Antibody Fv variants against a Rhabditida PID domain-containing protein

The binder covers a largely basic, partly aromatic surface of a PID domain-containing protein from Rhabditida, formed mostly by strands and neighboring loops. All structures and outcomes here are computed, with no measurement behind them.

Target: MGLFNKGTSTSYFFVWYLGSKEANGIRGHSAALPAMRYLLNDSFTRTPNKATLQVSDNGLKLTQTLPIMCKNGRIKSRRVKLQIAANSITYSMIGEAPFDDIIAVIIVTNNPEMSSPIHVHCYRCDNNETTRLLYDSIQEIR

Starting Fv: VH: EVQLVESGGGLVQPGGSLRLSCAASEIRHRLYEDRWVRQAPGKGLEWVSDILYNGIKAYADSVKGRFSISRDNSKNTMYLQMSDLRAEDTAVYYCARQVFPGRNQVEVWGQGTTVTVSS VL: DIQMTQSPASLSASVGDRVTISCQASQDIDDLLNWYQHKPGRAPKLLIFDAYLLATGVPSRFSGSGSGTHFTLTISSLQPEDIATYYCLQLYITPYTFGGGTKVEIK

Here is the predicted structure of the unmutated complex.
């Protein structure tokens, strides 16, 4: 039996990615809530992207898979991957019932394609229990 | 736990039609991607059709124009309408569903229903 | 269409052996490849998704690797219950295509 690196673990969550929205600050309920409400409302009119969210000591890795219609009528899958460093996460919160299956995460990054370095990202899980597990996993890596 | 049960298989003459159903036992998740896969006697697995979470449908070239996938969310059931059936369509047909969102593995398969096309 | 070539078509190995199954795509499919286990009379079962992510409930002796055009499924220590046919499936572009399968048997 061989021993591999211990202390590294990766959790996978299959989520609806509701998108990202500029935050009103780097931490706190009031910094995240307006963006969270916006993204939730948007999700009722536009189907969110499916995604796999990986949580590890290295942070979050979000992998979206987008269907793209090709000119020949074929459907191609496009991967959109985003790596988020653990130290870029400044705050997270779970929604209030009946939306306690949603988690919002404030992320601060120096992405030159973004208009603001501070964004809320929202993920919707299948239920509150899964959302709590995701929340706890994120709290452990911050 | 989600379970899938296929039905609607049977013996049919060439040129005939059948509708396969795939009923899911639970409606906890809101995002589904559904798939039909078949296996002809002595052959490997063959992809037949998908219906994506956004309603986009895709088909294998061998069935395009003859088969139609659909989903009725109120009955938690997907369908495969097969028309102009041919001997090469003889197979066990499996349905599969990817259920999103979820914490665990979320791809579920039915046990299969047999379609036999012969004169 | 993307052709998926599996090798070998069949193999026999002893309990405890390391088994490696290959899948070659006719063009770059990124990491959009799943591995399935299929036993006669049973439904297919997802083992690996996205080339190397282990599905929940699948024993850790199974692992996947690769990207682009060449992919492998490895069973680190073959067990009697691993007797099955194994399939890769590309999910990069429709029509989606399975490999021809690899039948694994115990000596």
């Amino acid at each position: 039996m061989g021993l591999f690196n211990k202390g590294t673990s990766t959790s996978y969550f299959f989520v609806w990615y509701l998108g990202s929205k500029e935050a009103n600050g780097i931490r706190g309920h009031s910094a995240a809530l307006p963006a969270m409400r916006y993204l939730l409302n948007d999700s009722f009119t536009r189907t969110p992207n499916k995604a796999t969210l990986q949580v590890s000591d290295n942070g979050l890795k979000l992998t979206q898979t987008l269907p793209i219609m090709c000119k020949n009528g074929r459907i191609k899958s496009r991967r959109v991957k985003l790596q988020i460093a653990a130290n870029s996460i400044t705050y997270s919160m779970i929604g209030e019932a009946p939306f306690d299956d949603i988690i919002a995460v404030i992320i601060v990054t120096n992405n030159p394609e973004m208009s603001s370095p501070i964004h809320v990202h929202c993920y919707r899980c299948d239920n509150n229990e899964t959302t709590r597990l995701l929340y706890d996993s994120i709290q452990e890596i911050r | 736990e989600v379970q899938l049960v296929e039905s609607g298989g049977g013996l049919v003459q060439p040129g005939g039609s059948l509708r396969l159903s795939c009923a899911a036992s639970e409606i906890r998740h809101r995002l589904y991607e559904d798939r039909w896969v078949r296996q002809a006697p002595g052959k490997g697995l063959e992809w037949v059709s998908d219906i994506l979470y956004n309603g986009i449908k895709a088909y294998a070239d061998s069935v395009k124009g003859r088969f139609s996938i659909s989903r009725d969310n109120s009955k938690n059931t997907m369908y495969l309408q097969m028309s102009d059936l041919r001997a090469e369509d003889t197979a066990v047909y499996y349905c599969a569903r990817q259920v999103f969102p979820g914490r665990n593995q979320v791809e579920v398969w039915g046990q299969g229903t047999t379609v036999t096309v012969s004169s | 269409d993307i052709q998926m070539t599996q090798s070998p078509a069949s193999l026999s190995a002893s309990v405890g052996d390391r088994v490696t199954i290959s899948c070659q795509a006719s063009q770059d499919i990124d990491d959009l490849l799943n591995w399935y286990q299929h036993k006669p009379g049973r439904a297919p079962k997802l083992l690996i998704f996205d080339a190397y992510l282990l599905a929940t409930g699948v024993p850790s002796r199974f692992s996947g690797s690769g990207s682009g055009t060449h992919f492998t499924l490895t069973i680190s220590s073959l067990q009697p219950e691993d007797i099955a046919t194994y399939y890769c499936l590309q999910l990069y572009i429709t029509p989606y295509t399975f490999g021809g399968g690899t039948k694994v048997e115990i000596k």

Numbering is sequential along each chain. Replacements are in the antibody, and the residues they contact are the target's.

1. Light-chain p.Ile93Lys + p.Pro95Trp replaces two residues that lie against Arg74, with Ile93 also touching Lys76. The model says this likely diminishes binding. The pose changes and neither new residue holds a contact. Lysine may be repelled here, and tryptophan may distort the loop.

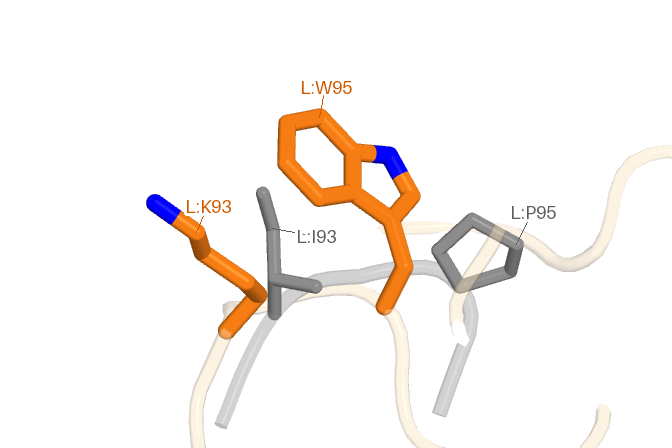
Light-chain p.Ile93Lys + p.Pro95Trp, old binder overlaid on the new pose, with old side chains gray, new ones orange and no target residue (otherwise blue) near enough to draw. The close-ups each come from a single predicted structure, whose polar contacts are dashed; the discussion ignores those that don't recur across predictions.

2. Heavy-chain p.Phe100Ile comes with light-chain p.Thr94Trp. Phe100 touches Phe14, Lys50 and Ala51, and Thr94 hydrogen-bonds to the Ile75 backbone. Predicted affinity weakens greatly. The model cannot place the antibody reliably, so contacts offer no explanation.

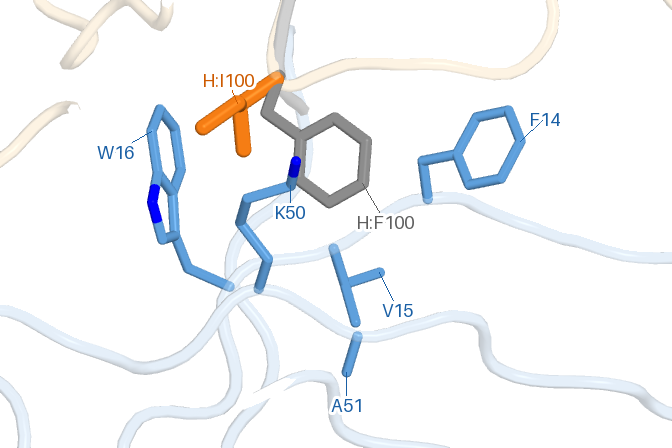
Heavy-chain p.Phe100Ile with target Phe14, Trp16 and Lys50.

3. Heavy-chain p.Glu33Trp + p.Tyr53Ser + p.Arg103Ile comes with light-chain p.Ile93Val. Glu33 salt-bridges Lys50, Tyr53 touches Thr47 and Lys50, Arg103 meets Phe13, Thr130 and Leu133, and Ile93 spans Arg74 and Lys76. The variant is predicted to be strongly affinity-lowering. Trp33 and Ser53 disengage, Ile103 only grazes the target, and Val93 keeps just Lys76. Losing two partners of Lys50 plausibly contributes.

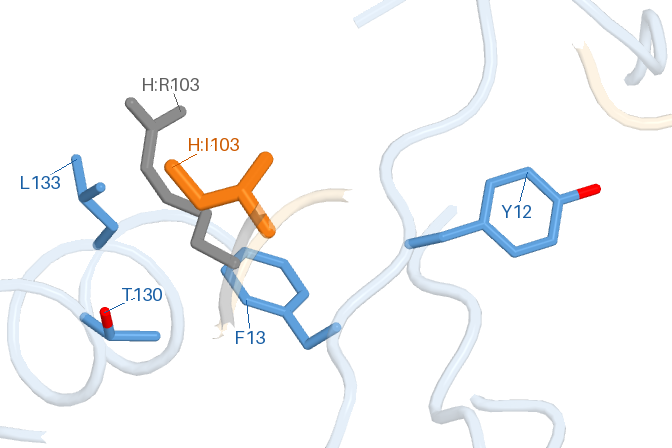
Heavy-chain p.Arg103Ile with target Phe13, Thr130 and Leu133.

4. Heavy-chain p.Tyr53Lys, at the Thr47 and Lys50 contact, joins light-chain p.Tyr92Trp, where tyrosine hydrogen-bonds to Lys76. The computed effect is to weaken binding. Lys53 bonds to the Pro48 backbone but leaves Lys50, perhaps repelled. Trp92 keeps its backbone bond to Ser77 but loses the Lys76 hydrogen bond.

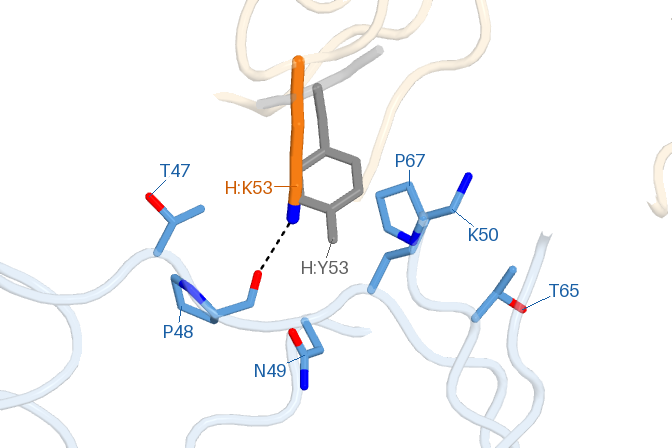
Heavy-chain p.Tyr53Lys with target Thr47, Pro48 and Lys50.

5. Heavy-chain p.Tyr53Trp + p.Phe100Leu changes two rings beside Lys50, while light-chain p.Leu32Pro + p.Leu53Met changes leucines touching Ser77 and Arg79, and Tyr12, respectively. Relative to the working design, modelled association weakens. Trp53 trades Thr47 for Pro67, Leu100 leaves Lys50, and Pro32 only skims Arg79, while Met53 retains Tyr12. Thinner packing around Lys50 and Arg79 may be responsible.

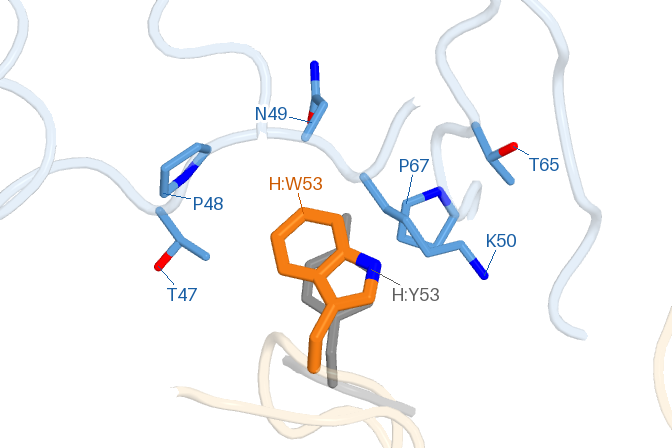
Heavy-chain p.Tyr53Trp with target Thr47, Lys50 and Pro67.

6. Heavy-chain p.Leu31Val shortens a residue touching Trp16 and Lys50, and light-chain p.Leu91Phe enlarges one whose backbone bonds to Ser77. The predicted outcome is essentially unchanged affinity, and the starting design stays. Val31 retains Trp16, and the Ser77 bond survives, presumably because it needs no particular side chain.

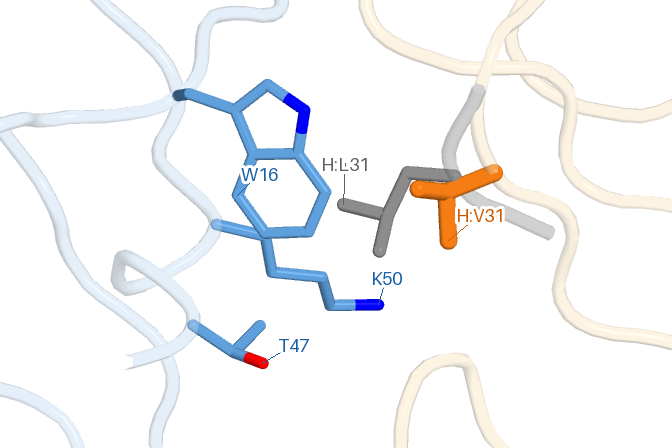
Heavy-chain p.Leu31Val with target Trp16, Thr47 and Lys50.

7. Heavy-chain p.Pro101Ile comes with light-chain p.Asp31Val + p.Asp50Ala + p.Thr94Gln. Pro101 touches Val15, Trp16, Cys125 and Asp126, both aspartates salt-bridge Arg79 (Asp31 also Lys81), and Thr94 bonds to Ile75. By the model, binding likely falls sharply. The pose shifts and Ile101 merely brushes Asp126, though Gln94 holds Ile75. Both aspartates' salt bridges vanish, probably a substantial cost on this basic surface.

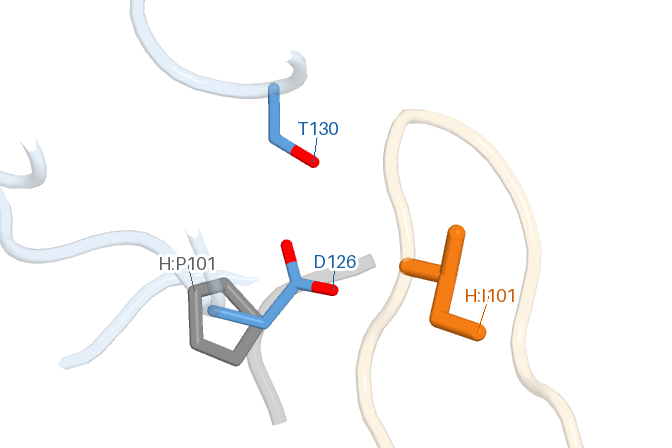
Heavy-chain p.Pro101Ile, old binder overlaid on the new pose, with target Asp126 and Thr130.

8. Heavy-chain p.Tyr53Phe + p.Asn104Lys alters the ring touching Thr47 and Lys50 and an asparagine grazing Phe14. Expected affinity weakens. Phe53 keeps Lys50 but loses Thr47, and Lys104 finds no lasting partner. The missing hydroxyl or the added charge could be at fault.

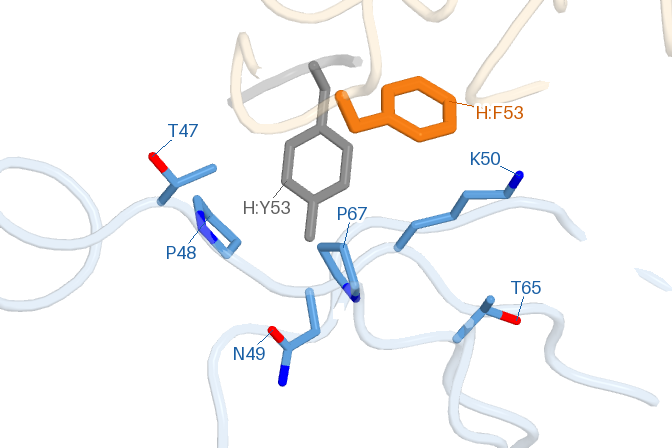
Heavy-chain p.Tyr53Phe with target Thr47 and Lys50.

9. Heavy-chain p.Leu31Tyr + p.Asn104Ser comes with light-chain p.Leu32Phe + p.Ile93Leu. Leu31 touches Trp16 and Lys50, Asn104 grazes Phe14, Leu32 meets Ser77 and Arg79, and Ile93 spans Arg74 and Lys76. The variant is predicted to be affinity-enhancing and becomes the working design. Tyr31 covers Trp16, Thr47 and Pro48, Phe32 adds Thr65 and Arg78, and the other two keep their predecessors' contacts. Broader aromatic packing may help, though no replacement is isolated.

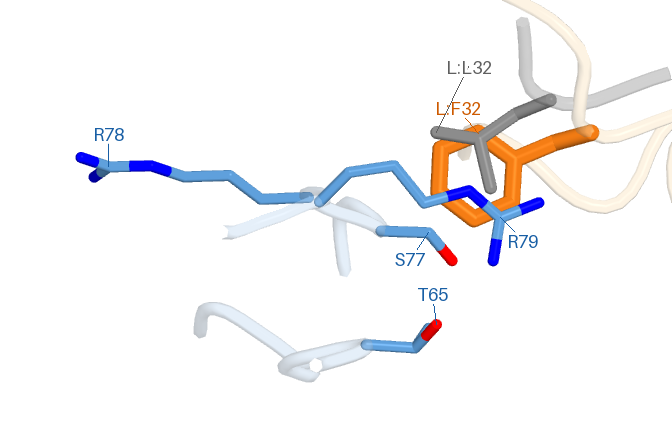
Light-chain p.Leu32Phe with target Thr65, Ser77, Arg78 and Arg79.

10. Heavy-chain p.Tyr31Asn + p.Tyr53Leu + p.Gly102Ile + p.Arg103Phe replaces two rings touching Trp16 and Thr47, a glycine bonded to Phe14 and Asp126, and an arginine bonded to the Tyr12 backbone. In the model, this weakens binding. Both Thr47 contacts and those hydrogen bonds disappear. Isoleucine may crowd a backbone pairing that glycine permits.

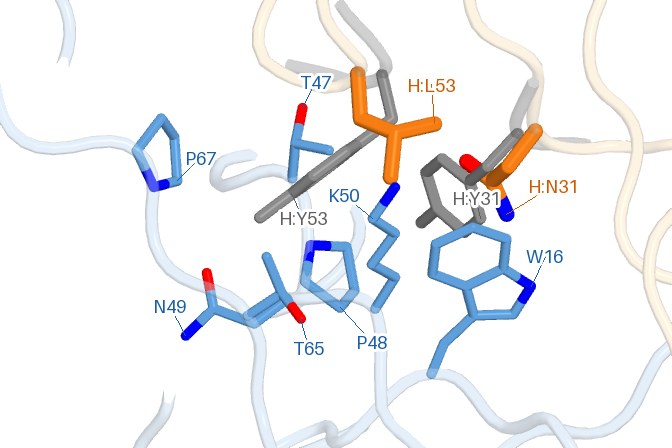
Heavy-chain p.Tyr53Leu + p.Tyr31Asn with target Trp16, Thr47 and Lys50.

11. Heavy-chain p.Phe100Glu removes the ring against Phe14 and Lys50, and light-chain p.Thr94Tyr changes a residue bonded to Ile75. Computed association is weaker than the working design's. Glu100 hydrogen-bonds to Trp16 rather than pairing with Lys50, while Tyr94 keeps the Ile75 backbone pairing. Lost aromatic packing is a plausible cause.

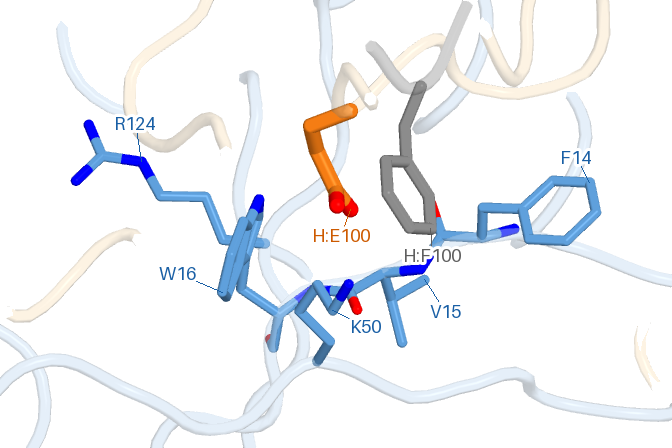
Heavy-chain p.Phe100Glu with target Phe14, Trp16 and Lys50.

12. Heavy-chain p.Gln98Asp changes a residue just reaching Lys50, and light-chain p.Phe32Leu removes the ring over Thr65 and Ser77 through Arg79. The prediction is a loss of affinity. Asp98 gains a Lys50 salt bridge, but heavy-chain Gly102 loses its bonds to Phe14 and Asp126, and Leu32 keeps only Ser77 and Arg79. Disturbing CDR-H3 may outweigh the new charge pair.

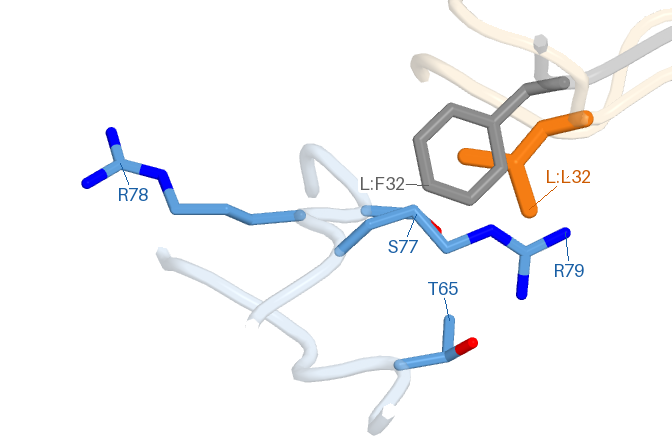
Light-chain p.Phe32Leu with target Thr65, Ser77, Arg78 and Arg79.

13. Heavy-chain p.Arg103Gln, where arginine bonds to the Tyr12 backbone and touches Phe13, accompanies the same light-chain p.Phe32Leu. The model suggests little effect on binding, and the working design stays. Gln103 preserves both contacts, so the charge seems dispensable. Leu32 again covers less surface yet appears tolerated, pointing to Asp98 as the likelier problem in variant 12.

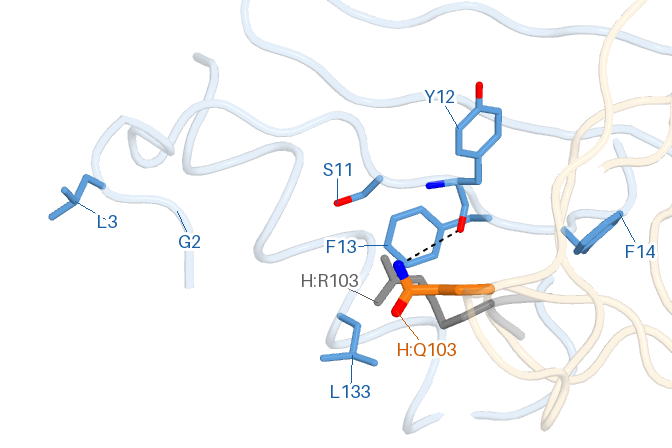
Heavy-chain p.Arg103Gln with target Tyr12 and Phe13.

14. Heavy-chain p.Ile56Met changes a residue touching Ile75, and light-chain p.Leu53Arg one that now lacks a stable contact. Predicted affinity improves, and both are carried forward. Met56 reaches Pro67 and Met69 as well as Ile75, plausibly because a flexible nonpolar chain suits that hydrophobic patch. Arg53 lies against Tyr12 and hydrogen-bonds to it. Either or both may contribute.

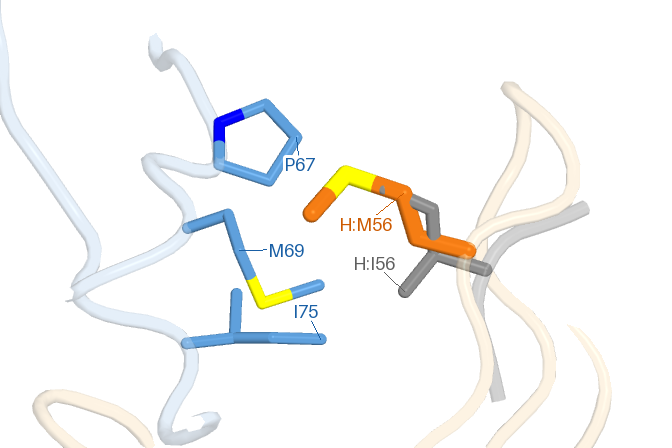
Heavy-chain p.Ile56Met with target Pro67, Met69 and Ile75.

15. Heavy-chain p.Tyr31Asp + p.Leu52Trp + p.Tyr53Phe comes with light-chain p.Asp31Glu. Both tyrosines touch Trp16 and Thr47, Tyr53 also meets Asn49, Lys50 and Pro67, Leu52 touches Pro67 and Ile75, and Asp31 salt-bridges Arg79. The variant is modelled as strongly affinity-lowering. Both tyrosine positions lose Trp16, Phe53 also loses Asn49 and Lys50, Trp52 adds no partner, and Glu31 forfeits the salt bridge. These losses probably compound.

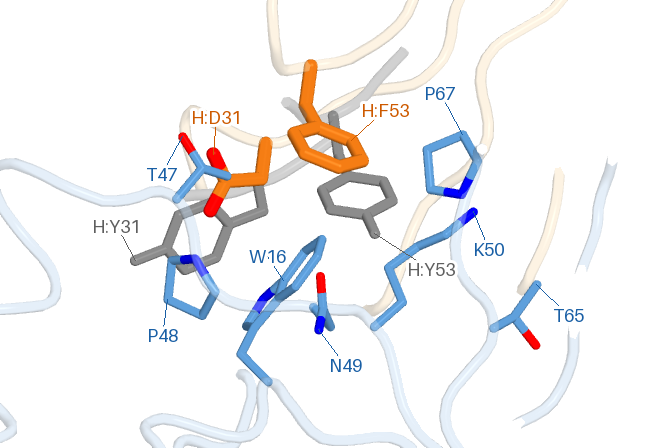
Heavy-chain p.Tyr53Phe + p.Tyr31Asp with target Trp16, Thr47, Lys50 and Pro67.

Variant 14 is the best overall, with a confidently modelled interface and better predicted binding than the start. It carries heavy-chain p.Leu31Tyr + p.Ile56Met + p.Asn104Ser and light-chain p.Leu32Phe + p.Leu53Arg + p.Ile93Leu.

Final Fv: VH: EVQLVESGGGLVQPGGSLRLSCAASEIRHRYYEDRWVRQAPGKGLEWVSDILYNGMKAYADSVKGRFSISRDNSKNTMYLQMSDLRAEDTAVYYCARQVFPGRSQVEVWGQGTTVTVSS VL: DIQMTQSPASLSASVGDRVTISCQASQDIDDFLNWYQHKPGRAPKLLIFDAYRLATGVPSRFSGSGSGTHFTLTISSLQPEDIATYYCLQLYLTPYTFGGGTKVEIK

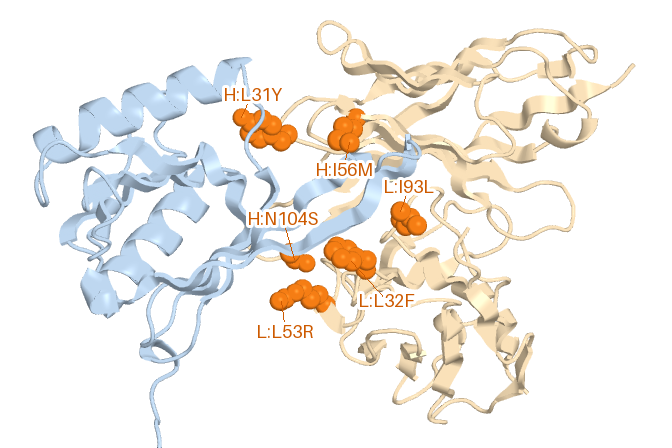
The final complex, target pale blue and binder pale orange, with side chains differing from the start as orange spheres.

The predictions favor aromatic cover over the target's Phe14, Trp16, Thr47 and Lys50, supplied by heavy-chain Tyr31, Tyr53 and Phe100, and nonpolar reach toward Pro67, Met69 and Ile75 from heavy-chain Met56. They favor acids at heavy-chain 33 for Lys50 and light-chain 31 and 50 for Arg79, and long hydrogen-bond donors at heavy-chain 103 and light-chain 53 for Tyr12. Backbone pairing runs from heavy-chain Gly102 to Phe14, and from light-chain Tyr92 and Thr94 to Ser77 and Ile75.

They disfavor removing those acids, placing lysine against basic target residues, or disturbing CDR-H3 at positions 100 to 102. Every variant replacing heavy-chain Tyr53 or Phe100 fares worse, but each carries other replacements too, so the role of any single position remains an inference.